The target was a RelE/StbE family addiction module toxin from Campylobacter. Its site was a mostly helical surface on which aromatic and aliphatic side chains lay among charged ones.

Target sequence: MQIKYNKKFEKRTDEIVSFIWKDSPANAVKFYDGLLEAIEKITFMPYKHRKSTAFNNQQIRDLIFKNYVIPFYIDEKSNSIEILSIYGRNLP

Starting antibody Fv: VH: QITLKESGPTLVKPTQTLTLTCTFSGFTSGIGNIASSWIRQPPGKALEWLASIFLEDVKFYNPSLKSRLTVTKDTSKNQVVLTMTNMDPVDTATYYCARFGRHGLDYWGQGTLVTVSS VL: DIQMTQSPSSLSTSVGDRVTITCRASQDIDDALAWYQQKPGKAPKLLIYDATNLQSGVASRFSGSGSGTDFTFTISSLQPEDVATYFCQQLADLPLTFGQGTKLEIK

A model of the two together, with the target as the first chain:
């Protein structure tokens, strides 16, 4: 099962990593590696993750990583997962 | 096996621009972006961090050299490129690229000696 | 900038001896410290990360201790292949900085 990264996810991850890096380079690198590892594990039973609260779609699930929510789309036809975005768990 | 290799000129004249390329090998397609750094070591002296690049837009430079440094990444070629302008004999050093992983600088290239002289 | 000061600058000792190298940070860096080994003409090799953790594939005779500002690197029983220069590096703040190194030789 292949993982695709949406440009929105890449841009927002850059912003988060840049914020952490200014405080602690070690923590920024740990965050980045940990995030990618958690994303890679999605391919094992992707539907075990909760339905996305931001979307009303059974094929869109949320990965929770630290204080962040990472919505992803399960594309059964192409046997792939698209990572859509990343945002803080803070309520609007 | 993850490997890194630096390439570029070994002799540069004062005032010229140095361009070095780091080529990454042994990465799987499942890991799209690798955090990496450029570090140099003048002969007999301590290591000096130059720049790091994370994804496509997140870059950090040593403040003492920031005006002279540019780092870019070409993910289609698995390459990171360092450009350093206005080279001077004091910039003579071995230049390394390294992966910046969760444990620190865990994979290093062999390094390339760059000599700056007339 | 965070300055990293290593001691001693050089050390000559015998095979089988215990080797101790210290590194002091100019400010609190918690455990954001790495130790590297560099042999002549070679790139540094990561030995210890997060001050105390042994990198995979590194011999168990190497260890690290400390937190905050004072850190120690130890070789429990020196081997001939351990002749090298050893560096600490802080990863707590930019610019990333290295200690000046400790050159280890065998008598």
């Amino acid at each position: 099962m292949q993982i695709k990264y949406n440009k929105k996810f890449e841009k927002r991850t850059d912003e988060i990593v840049s914020f952490i890096w200014k405080d602690s380079p070690a923590n920024a690198v740990k965050f980045y590696d940990g995030l990618l590892e958690a994303i890679e594990k999605i391919t094992f039973m992707p539907y075990k993750h909760r339905k996305s609260t931001a979307f009303n779609n059974q094929q869109i699930r949320d990965l929770i990583f630290k204080n962040y929510v990472i919505p992803f789309y399960i594309d059964e036809k192409s046997n792939s997962i698209e990572i859509l975005s990343i945002y803080g768990r803070n309520l609007p | 096996q993850i490997t890194l290799k630096e390439s570029g000129p070994t002799l540069v004249k004062p005032t010229q621009t140095l361009t070095l390329t780091c080529t990454f090998s042994g990465f799987t397609s499942g890991i799209g972006n690798i955090a990496s750094s450029w570090i140099r070591q003048p002969p007999g002296k301590a290591l000096e961090w130059l720049a790091s690049i994370f994804l496509e837009d997140v870059k950090f430079y040593n403040p003492s050299l920031k005006s002279r440094l540019t780092v870019t990444k070409d993910t289609s070629k698995n390459q990171v490129v360092l450009t350093m302008t206005n080279m001077d004999p004091v910039d003579t050093a071995t230049y390394y690229c390294a992966r910046f992983g969760r444990h620190g600088l865990d994979y290093w290239g062999q390094g390339t000696l760059v000599t700056v002289s007339s | 900038d965070i300055q990293m000061t290593q001691s001693p600058s050089s050390l000559s000792t015998s095979v089988g001896d215990r080797v101790t190298i210290t590194c002091r940070a100019s400010q609190d860096i918690d455990d954001a410290l790495a130790w590297y080994q560099q042999k002549p003409g070679k790139a540094p090799k990561l030995l210890i990360y997060d001050a105390t953790n042994l990198q995979s594939g590194v011999a168990s005779r190497f260890s690290g201790s400390g937190s905050g500002t004072d850190f120690t690197f130890t070789i429990s029983s020196l081997q001939p292949e351990d002749v090298a220069t050893y560096f600490c590096q802080q990863l707590a703040d930019l610019p990333l900085t290295f200690g000046q190194g400790t050159k280890l030789e065998i008598k």

Binding was inferred throughout from predicted structures, and neither structures nor outcomes were measured. Binder residues are marked HC (heavy chain) or LC (light chain) and numbered sequentially along each chain; unmarked residues belong to the target. Each candidate was made from the best design so far, called the parent, and compared with it. Replacements were carried forward only where stated.

## Candidate 1

HC F100L/R102Y was combined with LC A92T. HC Phe100 had rested against Trp21 and Val29, while HC Arg102 contacted Lys30 and Asp33 and formed a salt bridge with Glu37. LC Ala92 had only grazed Asp23, Ser24 and Pro25.

The replacements appeared to impair predicted binding. No reliable pose emerged, so lost aromatic packing and charge pairing in CDR-H3 remained only possible causes.

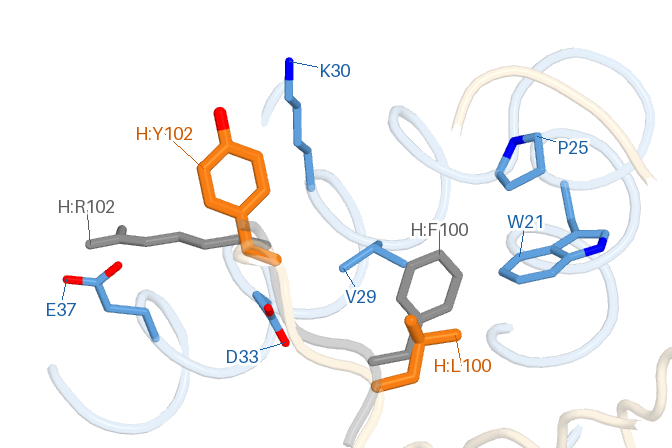
HC F100L/R102Y, with old side chains in gray, new ones in orange and target residues, including Trp21, Val29 and Glu37, in blue. In every panel, a dashed line is a polar contact in that particular model; the text follows the consensus of the predictions, so the two can differ.

## Candidate 2

HC V58T/F60P altered CDR-H2, where the valine had touched Asp14 and Ser18, and the phenylalanine Ser18 and Trp21.

This variant was predicted to be a stronger binder and became the parent. HC Thr58 hydrogen-bonded to the side chain and backbone of Asp14, and HC Pro60 kept contact with Trp21. HC Phe54 also reached Tyr32, while HC Glu56 lost its salt bridge to Lys7. A hydroxyl plausibly suited the acidic Asp14, although this comparison did not separate the replacements.

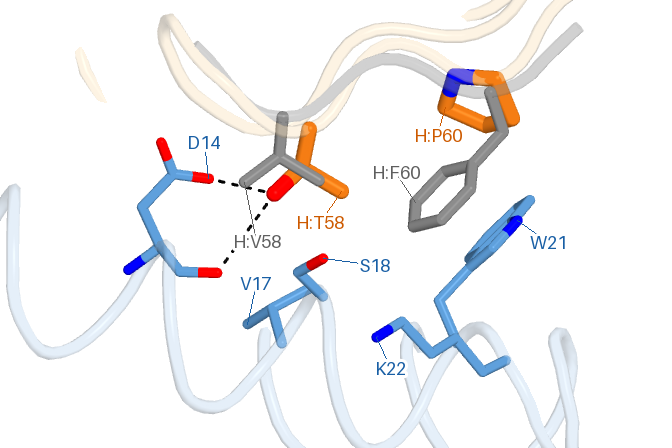
HC V58T/F60P with target Asp14, Ser18 and Trp21.

## Candidate 3

HC T58V restored valine in place of the threonine that hydrogen-bonded to Asp14.

With valine back, the binder was predicted to underperform the parent. HC Val58 merely leaned on Ser18, and HC Asp57 lost its backbone hydrogen bond to Asp14. Because valine and threonine are similar in shape, the result pointed to the hydroxyl as the useful feature.

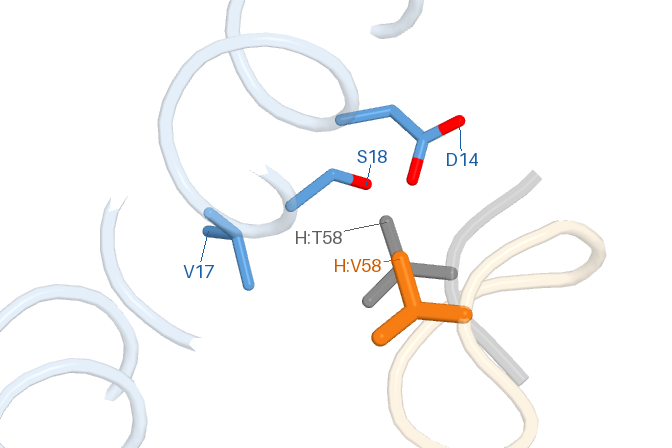
HC T58V with target Asp14, Val17 and Ser18.

## Candidate 4

LC A32G removed a CDR-L1 methyl group that had lightly touched Ala26.

The replacement appeared to weaken modelled binding. Glycine made no lasting contact. HC Thr58 exchanged its hydrogen bond to the Asp14 backbone for one to Ser18, and HC Arg102 lost its backbone bond to Asp33. Added loop flexibility may have unsettled the wider interface.

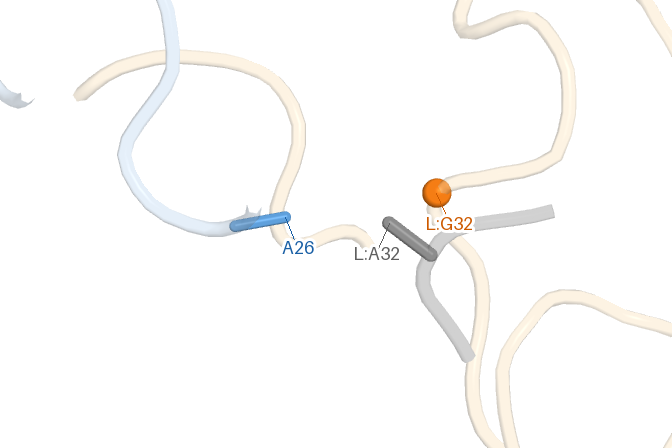
LC A32G with target Ala26.

## Candidate 5

HC I34V/F100Y shortened a CDR-H1 isoleucine that brushed Tyr32 and Leu36, and added a hydroxyl to the CDR-H3 ring lying against Trp21 and Val29.

The variant was predicted to be a far weaker binder than the parent and could not be placed with confidence. Burying a hydroxyl against nonpolar residues may have been costly, but the tyrosine was never tested alone.

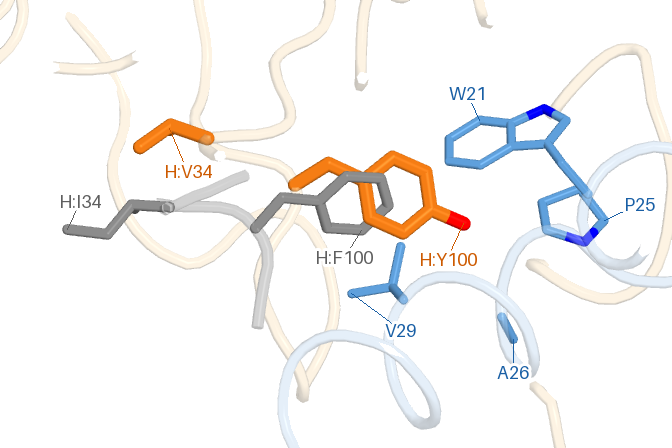
HC I34V/F100Y with target Trp21, Pro25, Ala26 and Val29.

## Candidate 6

HC T28R replaced a CDR-H1 threonine that had no persistent contact with the target.

With arginine in place, the binder appeared to match the parent in predicted binding. The longer side chain also found no steady partner, suggesting that this position lay outside the working interface.

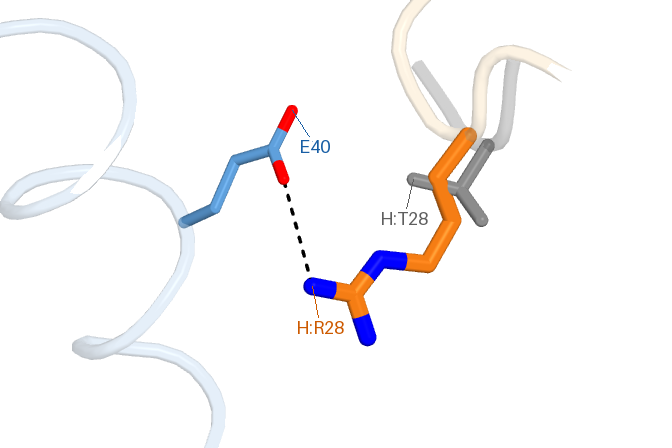
HC T28R with target Glu40.

## Candidate 7

HC L55Y accompanied LC D93T/L96Y. In CDR-H2, HC Leu55 had packed against Thr13, Asp14 and Tyr32. In CDR-L3, LC Leu96 had rested on Pro25, which LC Asp93 scarcely reached.

Together the replacements appeared to impair computed binding severely, leaving no dependable pose. The tyrosines may have crowded spaces suited to leucine, though no single replacement could be blamed.

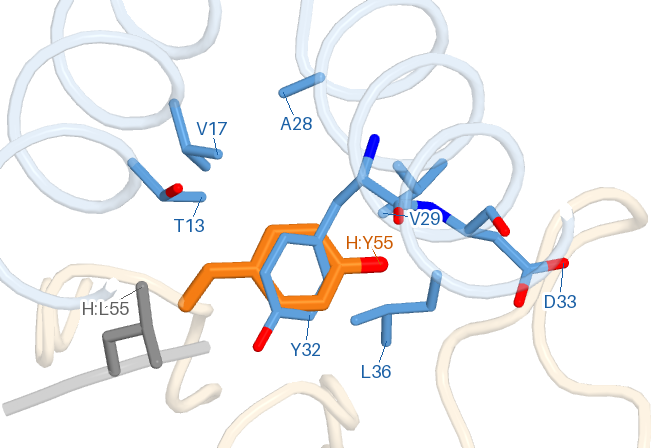
HC L55Y laid onto the parent's pose, with target Thr13, Val17 and Tyr32.

## Candidate 8

LC L94E put a carboxylate in CDR-L3, where leucine had contacted Trp21 and Pro25.

The LC L94E variant was predicted to be a far stronger binder and became the parent. The glutamate both lay against Trp21 and hydrogen-bonded to it, presumably through the indole NH, which leucine cannot satisfy. New packing also arose between framework HC Trp49 and Trp21, HC Asp57 and Asp14, and LC Leu91 and Ala26, consistent with a closer overall fit.

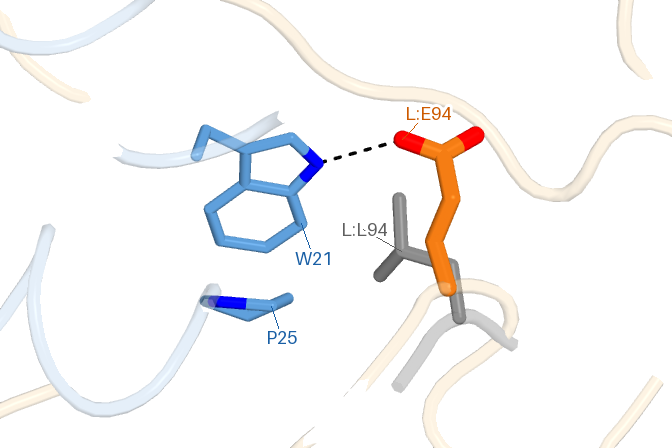
LC L94E with target Trp21 and Pro25.

## Candidate 9

HC G30Y/N33T/P60Y spanned CDR-H1 and CDR-H2. The glycine had lacked a steady contact, the asparagine had touched Leu36, and the proline Trp21.

With these replacements, the binder was predicted to outbind the parent, and all were carried forward. HC Tyr30 met Tyr5, while HC Thr33 contacted Tyr5 and Leu36 and made a backbone hydrogen bond to Tyr32. HC Tyr60 covered Val17, Ser18 and Trp21 and hydrogen-bonded to Ser18. HC Asp57 lost its contacts with the like-charged Asp14, against which HC Thr58 now packed. Broader coverage probably helped, but individual contributions were unresolved.

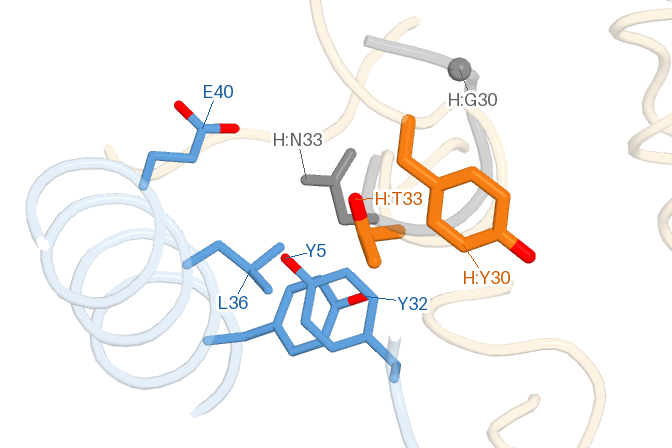
HC G30Y/N33T with target Tyr5, Tyr32 and Leu36.

## Candidate 10

HC Y60W enlarged the ring that spanned Val17, Ser18 and Trp21 and hydrogen-bonded to Ser18.

The replacement appeared to have no appreciable effect on predicted binding. Tryptophan covered the same residues without the hydrogen bonds, suggesting that those bonds were dispensable.

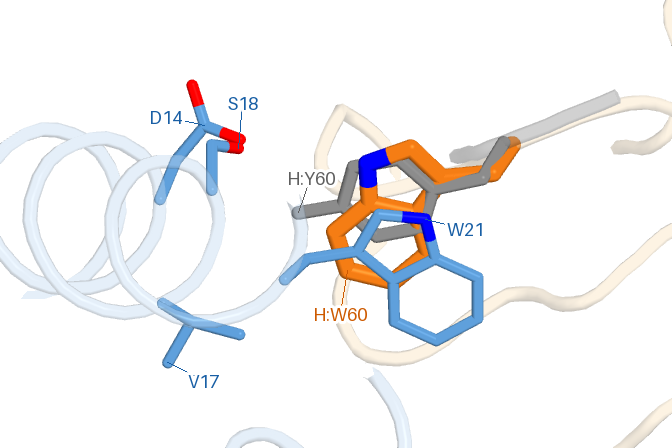
HC Y60W with target Val17, Ser18 and Trp21.

## Candidate 11

HC S29R/Y60K replaced a CDR-H1 serine hydrogen-bonded to Glu40 and the tyrosine lying over Val17, Ser18 and Trp21.

The variant was essentially no different from the parent in computed binding. HC Arg29 formed salt bridges with Asp33 and Glu40 and touched Leu36. HC Lys60 kept contact with Trp21 and a hydrogen bond to Ser18, but missed Val17. Gains may have offset losses, or the salt bridges may have barely repaid the cost of shedding water.

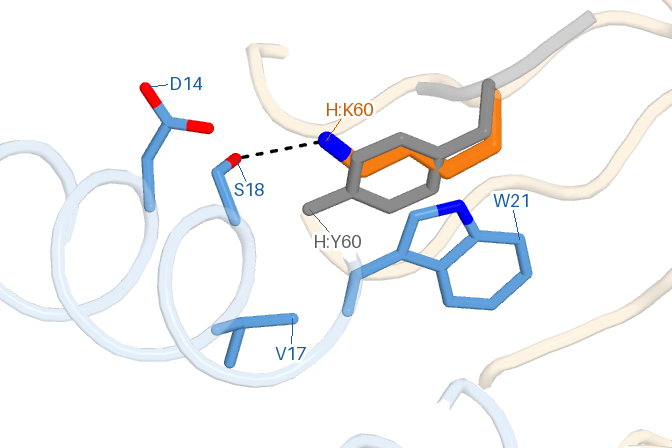
HC Y60K with target Val17, Ser18 and Trp21.

## Candidate 12

HC Y60F removed the hydroxyl from the tyrosine that hydrogen-bonded to Ser18.

With phenylalanine in place, the binder was predicted to match the parent. The ring still lay across Val17, Ser18 and Trp21, again implying that packing sufficed here.

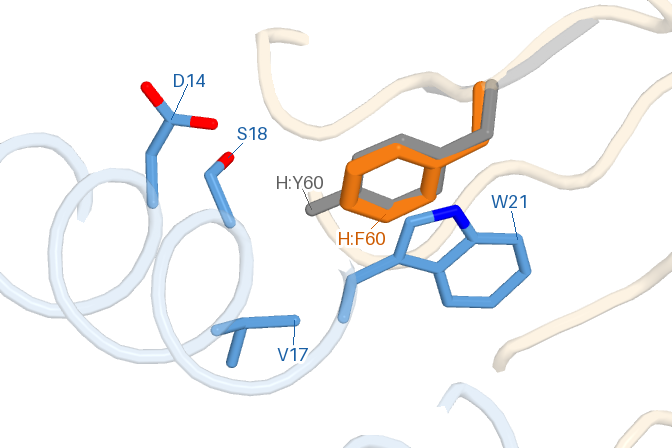
HC Y60F with target Val17, Ser18 and Trp21.

## Candidate 13

LC D50E lengthened the CDR-L2 acid that paired with Lys30.

The replacement appeared to leave modelled binding about unchanged. Glutamate kept the salt bridge, probably because the flexible lysine could accommodate its extra length.

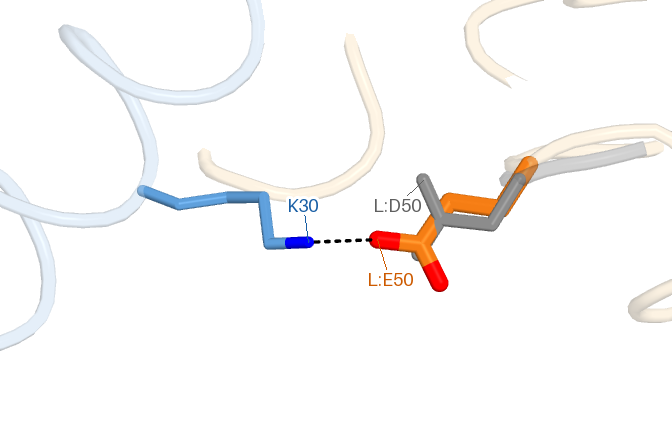
LC D50E with target Lys30.

## Candidate 14

HC Y30G/T33N/Y60F restored the starting residues at these positions. HC Tyr30 had contacted Tyr5; HC Thr33 had engaged Tyr5, Tyr32 and Leu36; and HC Tyr60 had covered Val17, Ser18 and Trp21.

The variant was predicted to bind about as well as the parent. Glycine lost the Tyr5 contact, but asparagine touched Tyr5 and kept the backbone bond to Tyr32, and phenylalanine preserved the ring packing. This sequence differed from candidate 8 only by HC P60F, so the gain in candidate 9 probably owed most to replacing proline.

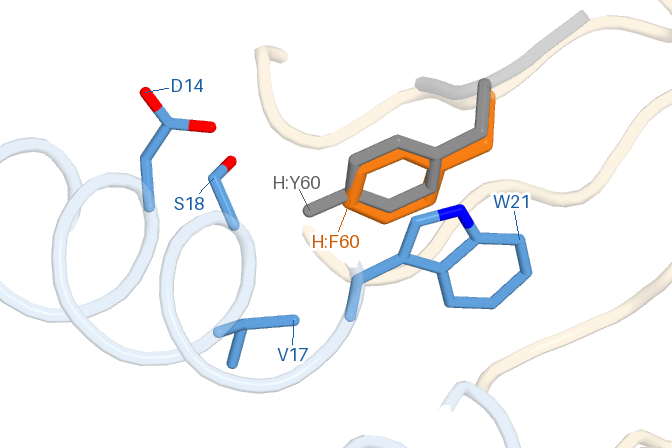
HC Y60F with target Asp14, Val17, Ser18 and Trp21.

## Candidate 15

HC I34V/F54L was paired with LC D50T. HC Ile34 had skimmed Tyr32, HC Phe54 of CDR-H2 had sat among Val17, Trp21, Val29 and Tyr32, and LC Asp50 had bridged to Lys30.

With these replacements, the binder appeared to equal the parent in predicted binding. HC Val34 had no steady contact, HC Leu54 retained only Tyr32, and LC Thr50 hardly reached Lys30. Although LC Glu94 gained packing against Trp21, the contacts did not explain why these losses were tolerated.

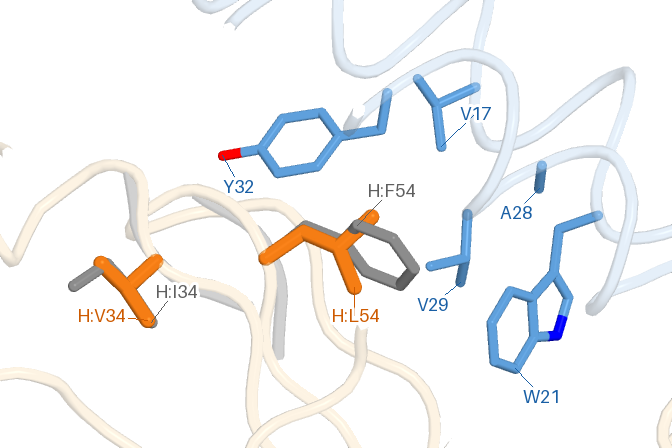
HC I34V/F54L with target Val17, Trp21, Val29 and Tyr32.

## Candidate 16

HC S52G/T58R was combined with LC D50L. HC Ser52 of CDR-H2 had grazed Trp21, HC Thr58 had hydrogen-bonded to Asp14 and touched Val17, and LC Asp50 had paired with Lys30.

The set appeared to impair predicted binding greatly, and no trustworthy pose was obtained. Arginine may have been too large for the threonine's place despite its complementary charge, and glycine may have loosened the loop. Loss of the salt bridge alone seemed a less likely cause, given candidate 15.

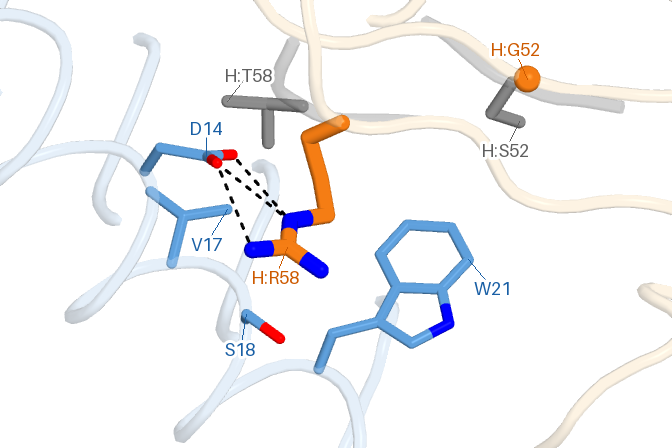
HC S52G/T58R with target Asp14, Val17 and Trp21.

## Candidate 17

HC S29T/F54Q/Y60R changed the serine bonded to Glu40 and both CDR-H2 rings that lay against Val17 and Trp21.

The variant was comparable to the parent in computed binding, but its pose shifted. HC Thr29 hydrogen-bonded to Glu10, and HC Gln54 to Asp14 and Ser18. HC Arg60 bonded to the Ser18 backbone and touched Trp21. HC Ile31 gained contact with Tyr5, Phe9 and Glu10, while HC Thr33 and HC Ala35 lost packing. The new arrangement apparently compensated for what it gave up.

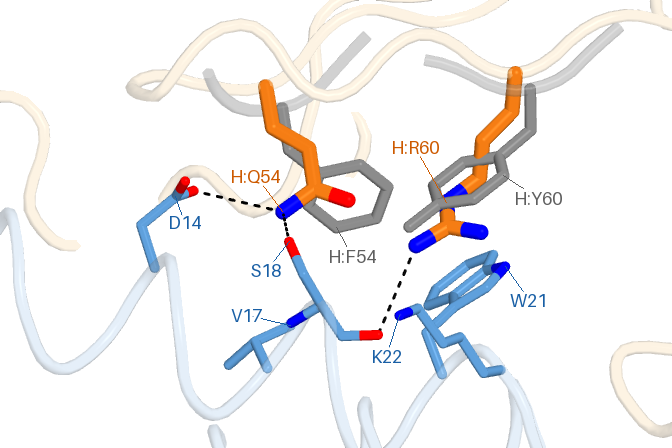
HC F54Q/Y60R with the parent laid onto the new pose, beside target Asp14, Ser18 and Trp21.

## Candidate 18

HC Y60F was joined by LC L96F. The tyrosine had engaged Val17, Ser18 and Trp21, and the leucine Pro25.

With both in place, the binder was predicted to fall far short of the parent. LC Phe96 contacted Trp21 as well as Pro25, but HC Phe60 no longer reached Val17, and LC Leu91 lost its packing against Ala26. Since HC Y60F alone had been neutral, LC L96F was the likely cause, perhaps because its ring wedged the surfaces apart.

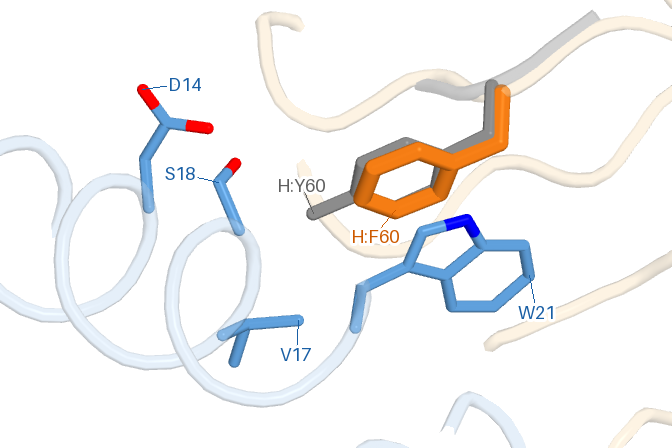
HC Y60F beside target Val17, Ser18 and Trp21.

## Final design and target preferences

Candidate 9 was the best design overall and was predicted to bind far better than the start. It carried HC G30Y/N33T/V58T/F60Y and LC L94E, and its interface was modelled with confidence.

Final sequences: VH: QITLKESGPTLVKPTQTLTLTCTFSGFTSYIGTIASSWIRQPPGKALEWLASIFLEDTKYYNPSLKSRLTVTKDTSKNQVVLTMTNMDPVDTATYYCARFGRHGLDYWGQGTLVTVSS VL: DIQMTQSPSSLSTSVGDRVTITCRASQDIDDALAWYQQKPGKAPKLLIYDATNLQSGVASRFSGSGSGTDFTFTISSLQPEDVATYFCQQLADEPLTFGQGTKLEIK

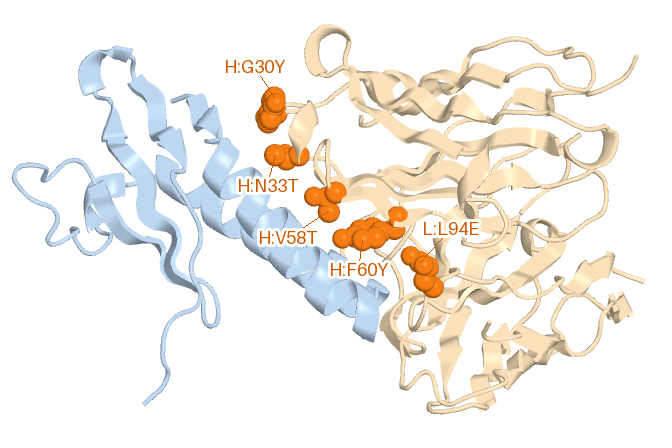
The final complex, with the target pale blue, the binder pale orange and side chains that differ from the start as orange spheres.

The predictions favored a binder that surrounded Trp21 with nonpolar side chains while satisfying particular polar groups. The clearest preferences were glutamate at LC 94, hydrogen-bonded to Trp21, and threonine at HC 58, hydrogen-bonded to Asp14. At HC 60, tyrosine, phenylalanine and tryptophan served about equally and seemed preferable to proline; lysine and arginine were tolerated alongside other replacements.

The predictions also favored keeping leucine at LC 96 against Pro25 and alanine at LC 32 near Ala26. Support for HC Leu55 against Tyr32, HC Phe100 against Trp21 and Val29, and HC Arg102 beside Asp33 and Glu37 was less direct, since these were changed only in combinations. The HC Phe54 ring and the salt bridge to Lys30 were replaceable in the combinations that matched the parent.

The changes to avoid, by these predictions, were aromatic bulk at LC 96, glycine at LC 32 and valine at HC 58, and more tentatively arginine at HC 58 or tyrosine at HC 55 or HC 100.